Q: How does a binder grip a site where greasy, aromatic helices lie beside a loop of exposed backbone groups, with positive charges around them? The target is glucosamine 6-phosphate N-acetyltransferase from Astigmata, and the binder is a 79-residue miniprotein.

Target sequence: MIVVINIYDEKILDEAYKIDSKVSIKDNFRIRPLAQNDYEYGFLTVLSQLTEVGDVSRERFDEIFDKMKTNGCYYVTVIEDLETNQIAGSATLFTEYKFIHGGGLRARIEDVVVDNKYRGQNLGVALVQTLKSLSKVLNCYKLTLDCNDRMISWYQKYFAFQIEEGRSNFLTIRF

Starting binder: GEAEVAYAKDLLDQILAAANAGDDAERDRLLQILFDAFDEAEKGFTDDHIDRVYEYMLKIGEQNEDVAHKLFDFPVNKQ

This is the structural model for those sequences.
Amino acid sequence: MIVVINIYDEKILDEAYKIDSKVSIKDNFRIRPLAQNDYEYGFLTVLSQLTEVGDVSRERFDEIFDKMKTNGCYYVTVIEDLETNQIAGSATLFTEYKFIHGGGLRARIEDVVVDNKYRGQNLGVALVQTLKSLSKVLNCYKLTLDCNDRMISWYQKYFAFQIEEGRSNFLTIRF
Amino acid sequence: GEAEVAYAKDLLDQILAAANAGDDAERDRLLQILFDAFDEAEKGFTDDHIDRVYEYMLKIGEQNEDVAHKLFDFPVNKQ
């Protein structure tokens, strides 16, 4: 009787799986879009293991969820543990419309996190591979990410990312 | 410090050996021990200690892709 509201249409994940084989994970894990009720299943607790989350009320979560869903460019994707109903991991594919490249679509992976209790079960690799496949389904002309230097070899070796050495840099101002 | 780096490398050797022997239960047990031990020890690590452990993880993963996929979860929260 409860209506589940997903941040994006789950059907696009079915198309992503047709393109590439899934990374092997246990059957009790389900990769799916973030749902609005995931506030109650530990989503923010998992994100806090990546970076500072702070005090995000249900009302603020709902506001952000609705903004992202309306925008349509935020493919916030989670792994649910079906045995506990808890969120075990998350990653986001963010897409950007461009006027360049013939009006192309660019993608970026952000906020890859696996709950400390769920590490060692291929969940991080499964999230990244799923979002890489999704970027292909969406016809993105480029997929990018930024990471700690220690992670570069992992993304290069297992996902085919490349450093664009001498061509581009990410620069930051903190306020 | 140095003792914890050596312990992590020894655990990684045992994880590889268990994986290559097809002993999934022992592999997973040792992976959990590694994750817990490094989380506790990292607070006292220098960047050099961290770099050496990550480099060893990559070396181990090159020898067994299934182990590499499992080890990916270790550094991913720190990217």

A: It has to cover nonpolar surface while giving polar groups partners. The starting binder's fourth helix sets Phe72 among the hydrophobic residues and Asp73 against the loop, while acidic side chains on helices 2 and 3 meet the target's Arg119, Arg150 and Lys157. All structures and binding outcomes here are computed, not measured. Each candidate carries substitutions in the template, meaning the best binder so far, and residue numbers above 79 always belong to the target.

Q: Binder Asp47 forms a salt bridge with Arg150, while Lys70 rests against Gly120 and hydrogen-bonds to Asn122. Is D47N+K70Y an upgrade?

A: No, it is predicted to be a large downgrade. No reliable bound arrangement emerges, so the new contacts are unknown. Losing polar links at two parts of the site may be responsible, but neither substitution can be singled out.

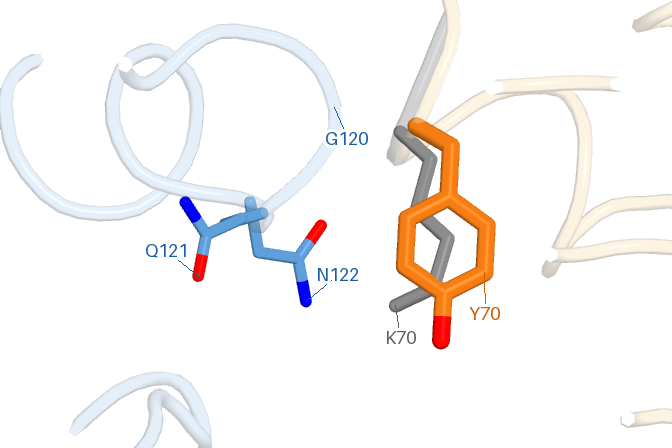
K70Y near Gly120, Gln121 and Asn122, with the old side chain gray, the new one orange and target residues blue. These views use one predicted model apiece and draw its polar contacts as dashes; some don't hold up in repeat predictions, and the text doesn't count them.

Q: Binder Asp51 also pairs with Arg150, and Phe72 nestles among Val125, Met151, Trp154, Tyr155 and Phe159. Tell me whether D51P+F72L affects binding.

A: It seems to: predicted binding weakens sharply, and the binder cannot be placed with confidence. Proline may disrupt helix 3, and leucine may underfill the space the ring occupies.

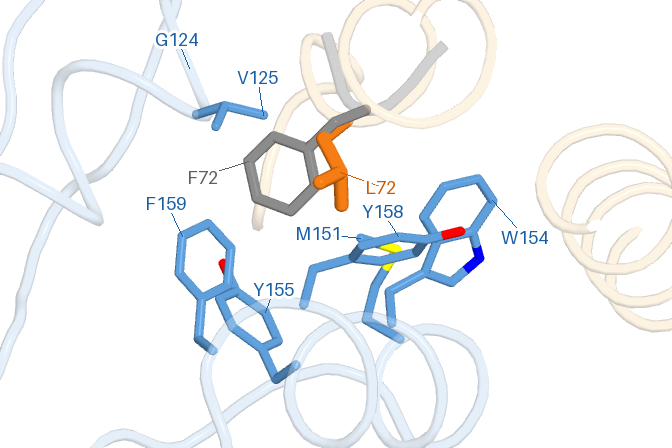
F72L among target Val125, Met151, Trp154, Tyr155 and Phe159.

Q: Binder Ile50 lies against Arg150, and Pro75 against Met151. With I50D+P75Q, is binding increased, decreased or unchanged?

A: Decreased, in the prediction. Asp50 finds no lasting partner, despite the nearby arginine, while Gln75 touches Met151 and Trp154. A polar amide may suit that greasy surface poorly, though the lost contact at position 50 could also matter.

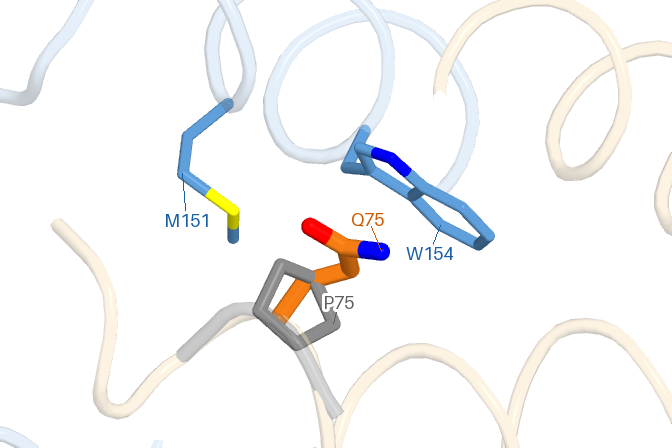
P75Q beside target Met151 and Trp154.

Q: Binder Asp73 hydrogen-bonds to the backbone of Gly120, Gln121 and Gly124, and the terminal Gln79 to Tyr155. Does D73Y+Q79L help or hurt?

A: It is predicted to hurt badly, leaving no dependable picture of the complex. A small carboxylate can accept hydrogen bonds from several backbone amides at once, which tyrosine probably cannot reproduce. Leucine also lacks glutamine's polar tip.

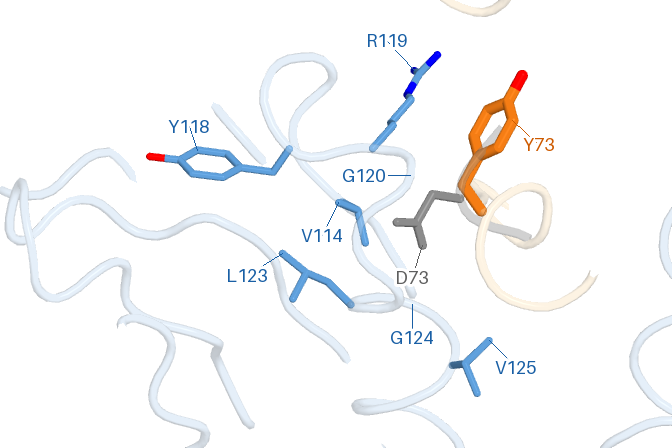
D73Y beside target Val114, Arg119, Gly120 and Gly124.

Q: Is H69K+D73I an upgrade? Binder His69 touches Val125, one helical turn from the loop-binding Asp73.

A: No, a predicted downgrade. Lys69 reaches Asn122 and Val125, but Ile73 contacts only Arg119. The binder shifts, and its Val76 and Asn77 lose contacts along Val112 to Val114. Isoleucine's inability to replace the aspartate's hydrogen bonds is a plausible cause, though it is not tested alone.

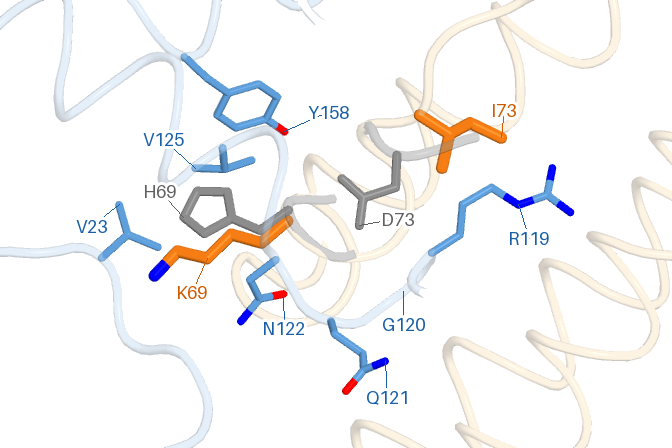
H69K+D73I near target Arg119, Gly120, Asn122 and Val125.

Q: On binder helix 3, Ile50 meets Arg150, and Leu58 meets Ser153 and Trp154. Tell me whether I50T+L58F affects binding.

A: It seems to: modelled binding improves, and this candidate becomes the template. Thr50 still touches Arg150, while Phe58 keeps leucine's partners and adds Lys157. Elsewhere, binder Phe74 meets Arg119 and Asp47 loses its salt bridge. The broader ring may cover the target helix better, but this pair alone cannot assign the credit.

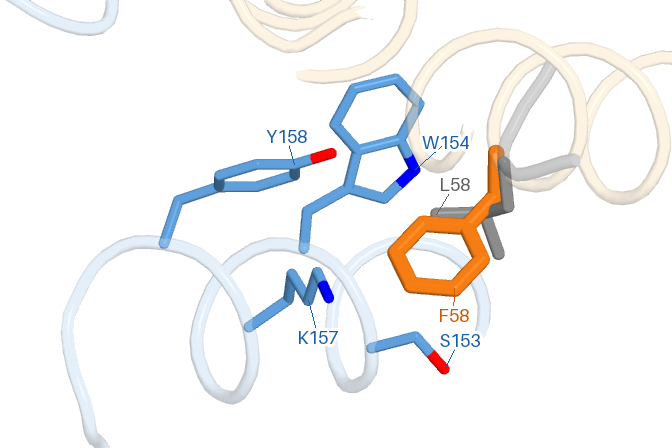
L58F against target Ser153, Trp154, Lys157 and Tyr158.

Q: In this template, Pro75 contacts both Met151 and Trp154. How would you classify the effect of P75L on binding?

A: Predicted binding is increased, and the substitution is carried forward. Leu75 has the same two partners. Binder Asp36 gains a salt bridge to Arg119, Asp47 regains Arg150, and Lys70 hydrogen-bonds to Gly120's backbone. Leucine stays nonpolar while restoring a backbone NH, which may let helix 4 settle better.

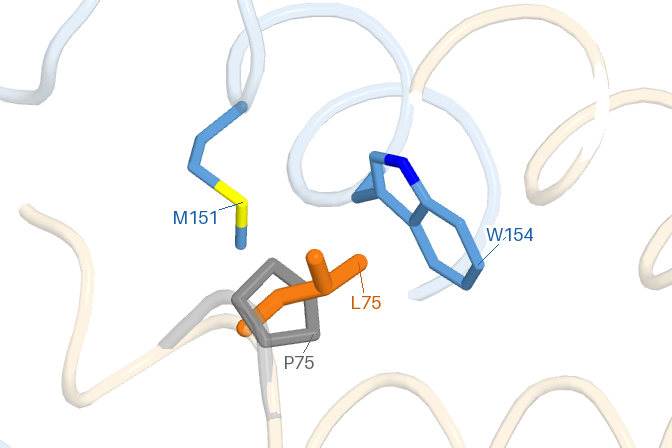
P75L beside target Met151 and Trp154.

Q: D51R reverses the charge of a binder residue paired with Arg150. Does it help or hurt?

A: Neither, by prediction, so the template stays. Arg51 has no consistent target contact, and binder Asp47's bridge to Arg150 also disappears. These salt bridges apparently contribute little, perhaps because water competes for them.

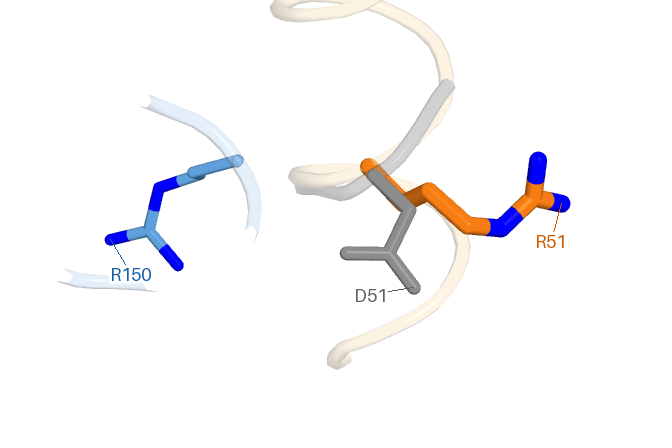
D51R near target Arg150.

Q: Binder Gly61 makes a backbone hydrogen bond to Tyr158, and Val76 sits against Val112 and Val114. Is G61A+V76A an upgrade?

A: No, a computed downgrade. Ala61 keeps the bond and touches Trp154, but Ala76 only grazes the target's Leu50 and Val112. Binder Lys70 and Asp73 also lose some loop contacts. A gap at position 76, crowding at 61, or both could explain it.

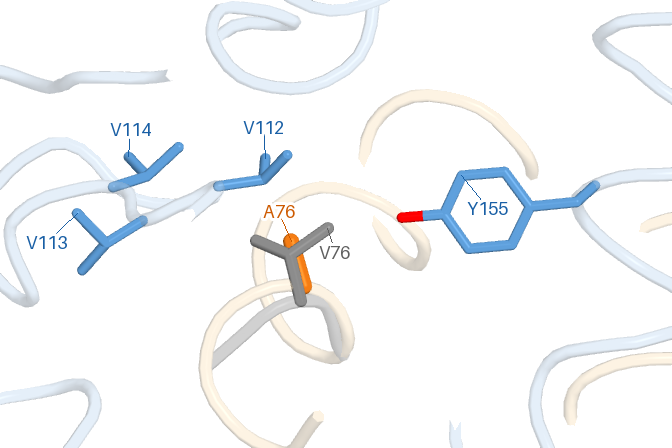
V76A near target Val112, Val113, Val114 and Tyr155.

Q: Binder Thr50 leans on Arg150. Tell me whether restoring the original residue with T50I affects binding.

A: It doesn't appear to in the prediction, and the template keeps threonine. Isoleucine touches the same arginine. Their equivalence suggests that L58F supplies the gain in the earlier pair.

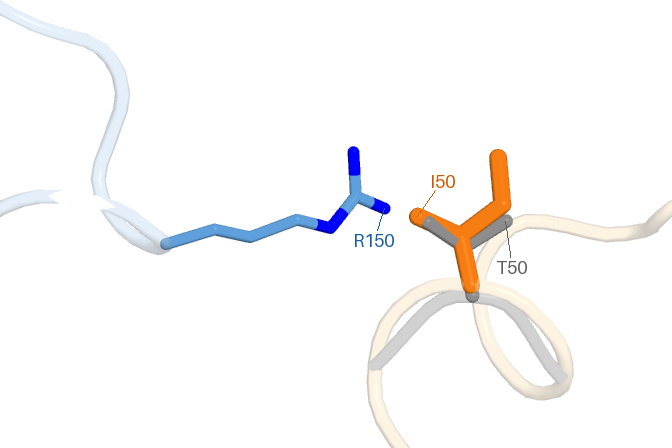
T50I beside target Arg150.

Q: G61W puts a large side chain on the binder glycine whose backbone bonds to Tyr158. Is binding increased, decreased or unchanged?

A: Greatly decreased, as modelled. Trp61 reaches Lys157, but the hydrogen bond is gone, as is binder Ala68's contact with Tyr158. The indole probably prevents a close approach here.

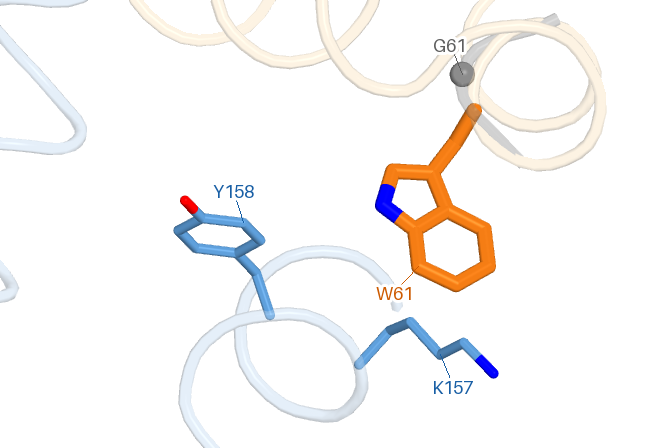
G61W near target Lys157 and Tyr158.

Q: Binder Lys70 hydrogen-bonds to Gly120 and Asn122, and Gln79 to Tyr155. Does K70V+Q79F help or hurt?

A: It is expected to hurt a great deal. Val70 still touches Gly120, and Phe79 lies against Asn148, Arg150 and Met151, but those hydrogen bonds vanish. Nonpolar contact seems a poor replacement at one or both positions.

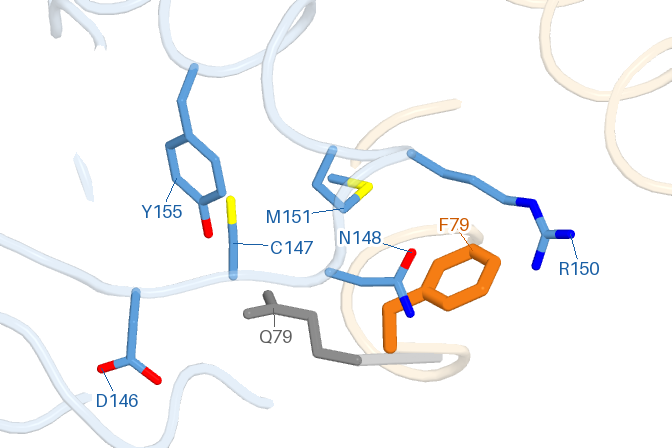
Q79F near target Asn148, Arg150, Met151 and Tyr155.

Q: Binder Phe58 covers Ser153, Trp154 and Lys157, while Glu62 now just brushes Tyr158. Is F58Y+E62F an upgrade?

A: No, it is modelled as a downgrade. Tyr58 keeps the same partners and Phe62 meets Lys157, so the contacts offer no clear explanation. The added hydroxyl, or the loss of negative charge near that lysine, might carry a cost.

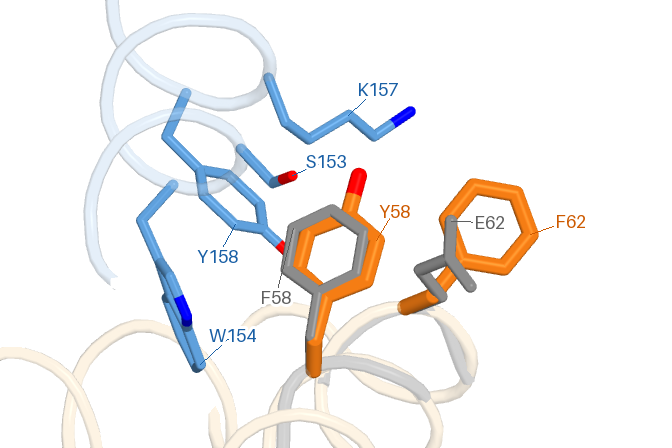
F58Y+E62F along target Ser153, Trp154, Lys157 and Tyr158.

Q: Ala68, on binder helix 4, rests against Tyr158. Tell me whether A68M affects binding.

A: It seems to: computed binding is much weaker. Met68 touches Trp154 as well as Tyr158, and binder His69 gains Asn122. Added contacts do not explain a loss, but the longer side chain may strain a fit suited to a methyl group.

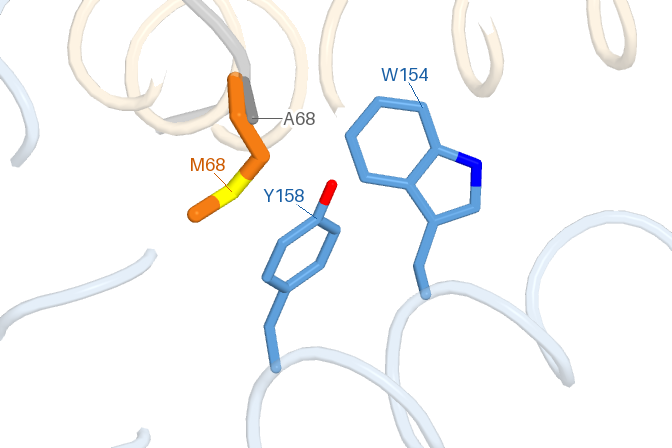
A68M against target Trp154 and Tyr158.

Q: Binder Tyr54 lies on Arg150, and His69 on Val125. Classify the effect of Y54W+H69F on binding.

A: Increased, according to the prediction, making this the template. Trp54 spans Arg150 and Met151, while Phe69 contacts the target's Val23, Asn122, Val125 and Tyr158. Binder Met57 picks up Trp154, though Leu75 leaves Met151. Both rings plausibly bury more nonpolar surface, and their shares cannot be separated.

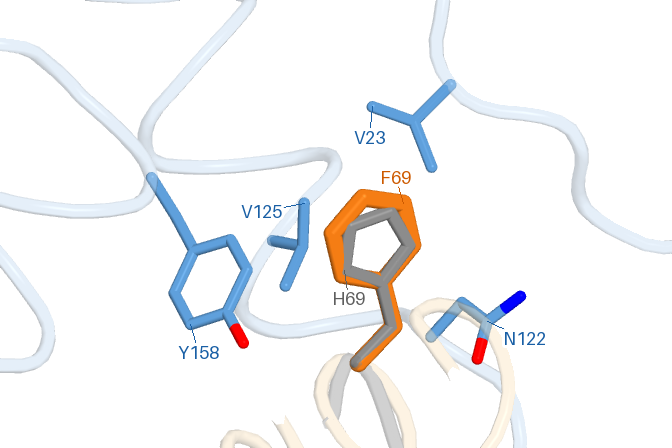
H69F among target Val23, Asn122, Val125 and Tyr158.

Q: Binder Val76 fits against Val112 and Val114. Does V76S help or hurt?

A: It hurts predicted binding. Ser76 only skims those valines and the target's Leu50, while binder Gln32 and Asp73 lose some loop contacts. Together with the alanine candidate, this suggests that the position needs valine's nonpolar bulk.

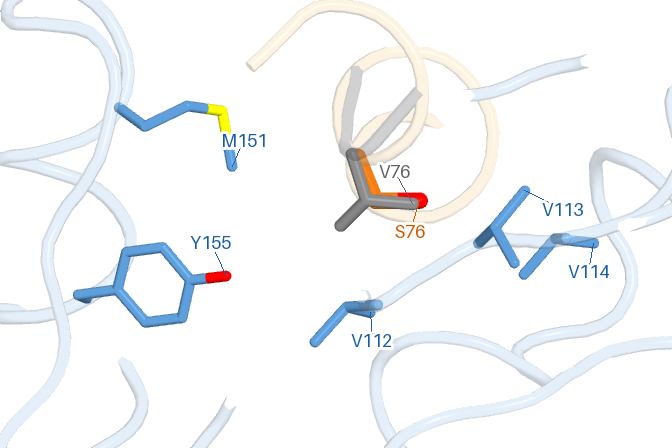
V76S near target Val112, Val113, Val114, Met151 and Tyr155.

Q: Binder Trp54 covers Arg150 and Met151, and Phe69 touches target Val23, Asn122, Val125 and Tyr158. Is W54T+F69W an upgrade?

A: No, the prediction is a downgrade. Thr54 retains only Arg150, Trp69 loses Tyr158, and binder Met57 parts from Trp154. Threonine may be too small for its patch, or tryptophan awkwardly shaped for its own.

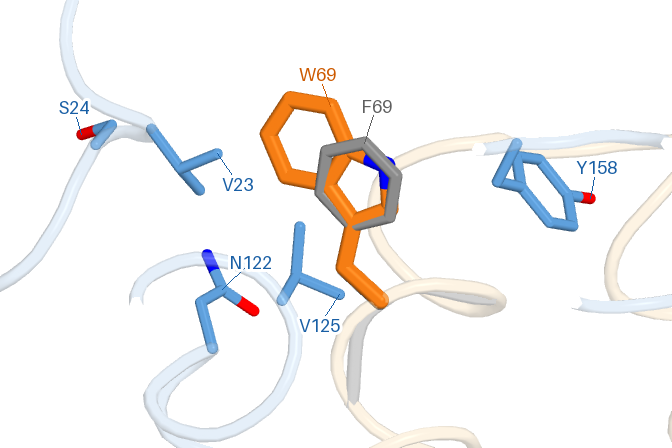
F69W among target Val23, Ser24, Asn122, Val125 and Tyr158.

Q: Asp39, on binder helix 2, forms a salt bridge with Arg119, and Leu75 touches Trp154. Tell me whether D39W+L75F affects binding.

A: It seems to: predicted binding falls steeply. Trp39 finds no stable partner, and Phe75 only glances off Met151. Binder Gln32 and Asp36 also release Arg119, and Met57 loses Trp154. The cause could be the dismantled polar cluster, an ill-fitting ring at 75, or both.

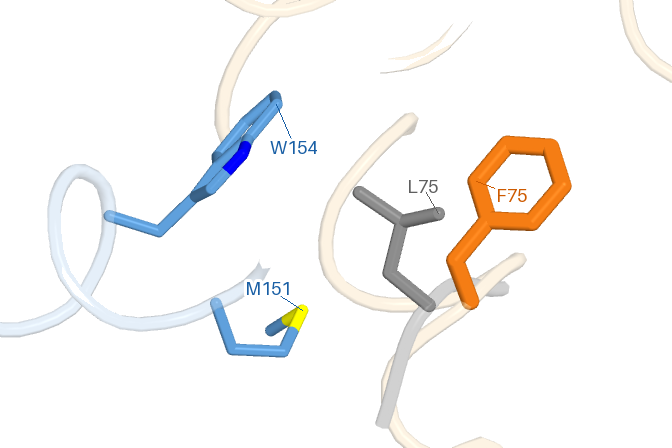
L75F near target Met151 and Trp154.

Q: Which design comes out best overall?

A: The template carrying I50T+Y54W+L58F+H69F+P75L. It is predicted to bind far better than the starting binder, with a confidently modelled interface.

Final binder: GEAEVAYAKDLLDQILAAANAGDDAERDRLLQILFDAFDEAEKGFTDDHTDRVWEYMFKIGEQNEDVAFKLFDFLVNKQ

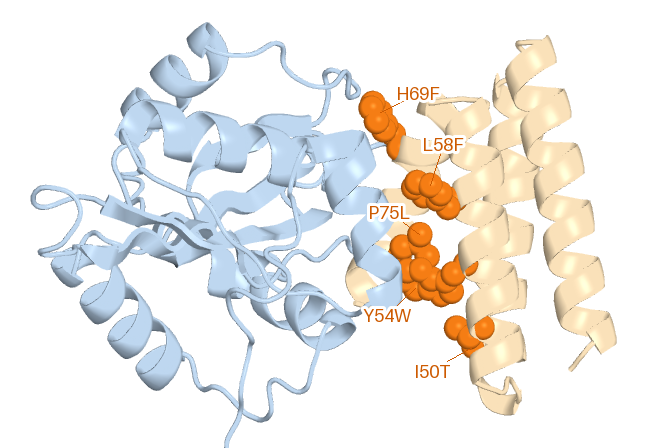
The whole final complex, with the target pale blue, the binder pale orange and side chains that differ from the start as orange spheres.

Q: What does this target want from a binder?

A: The predictions favor a fourth helix that serves both halves of the site, with Phe72 in the hydrophobic pocket and Asp73 bonding to the backbone from Gly120 to Gly124. Binder Lys70 and Asn77 add hydrogen bonds along the loop. Candidates replacing Lys70, Phe72, Asp73 or Gln79 all fare worse, although always with a second substitution present.

Around that center, they favor nonpolar side chains of fitting size: phenylalanine at binder position 58, leucine at 75, valine at 76, and the pairing of Trp54 with Phe69. Binder Gly61 and Ala68 are best kept small beside Tyr158. The acidic residues facing Arg119 look worth keeping, whereas the salt bridges to Arg150 seem dispensable, and position 50 accepts threonine or isoleucine.

The predictions argue against bulk at 61 or 68, a smaller or polar residue at 76, proline within the contacting helices, and trading the hydrogen bonds to the target's loop for greasy contact.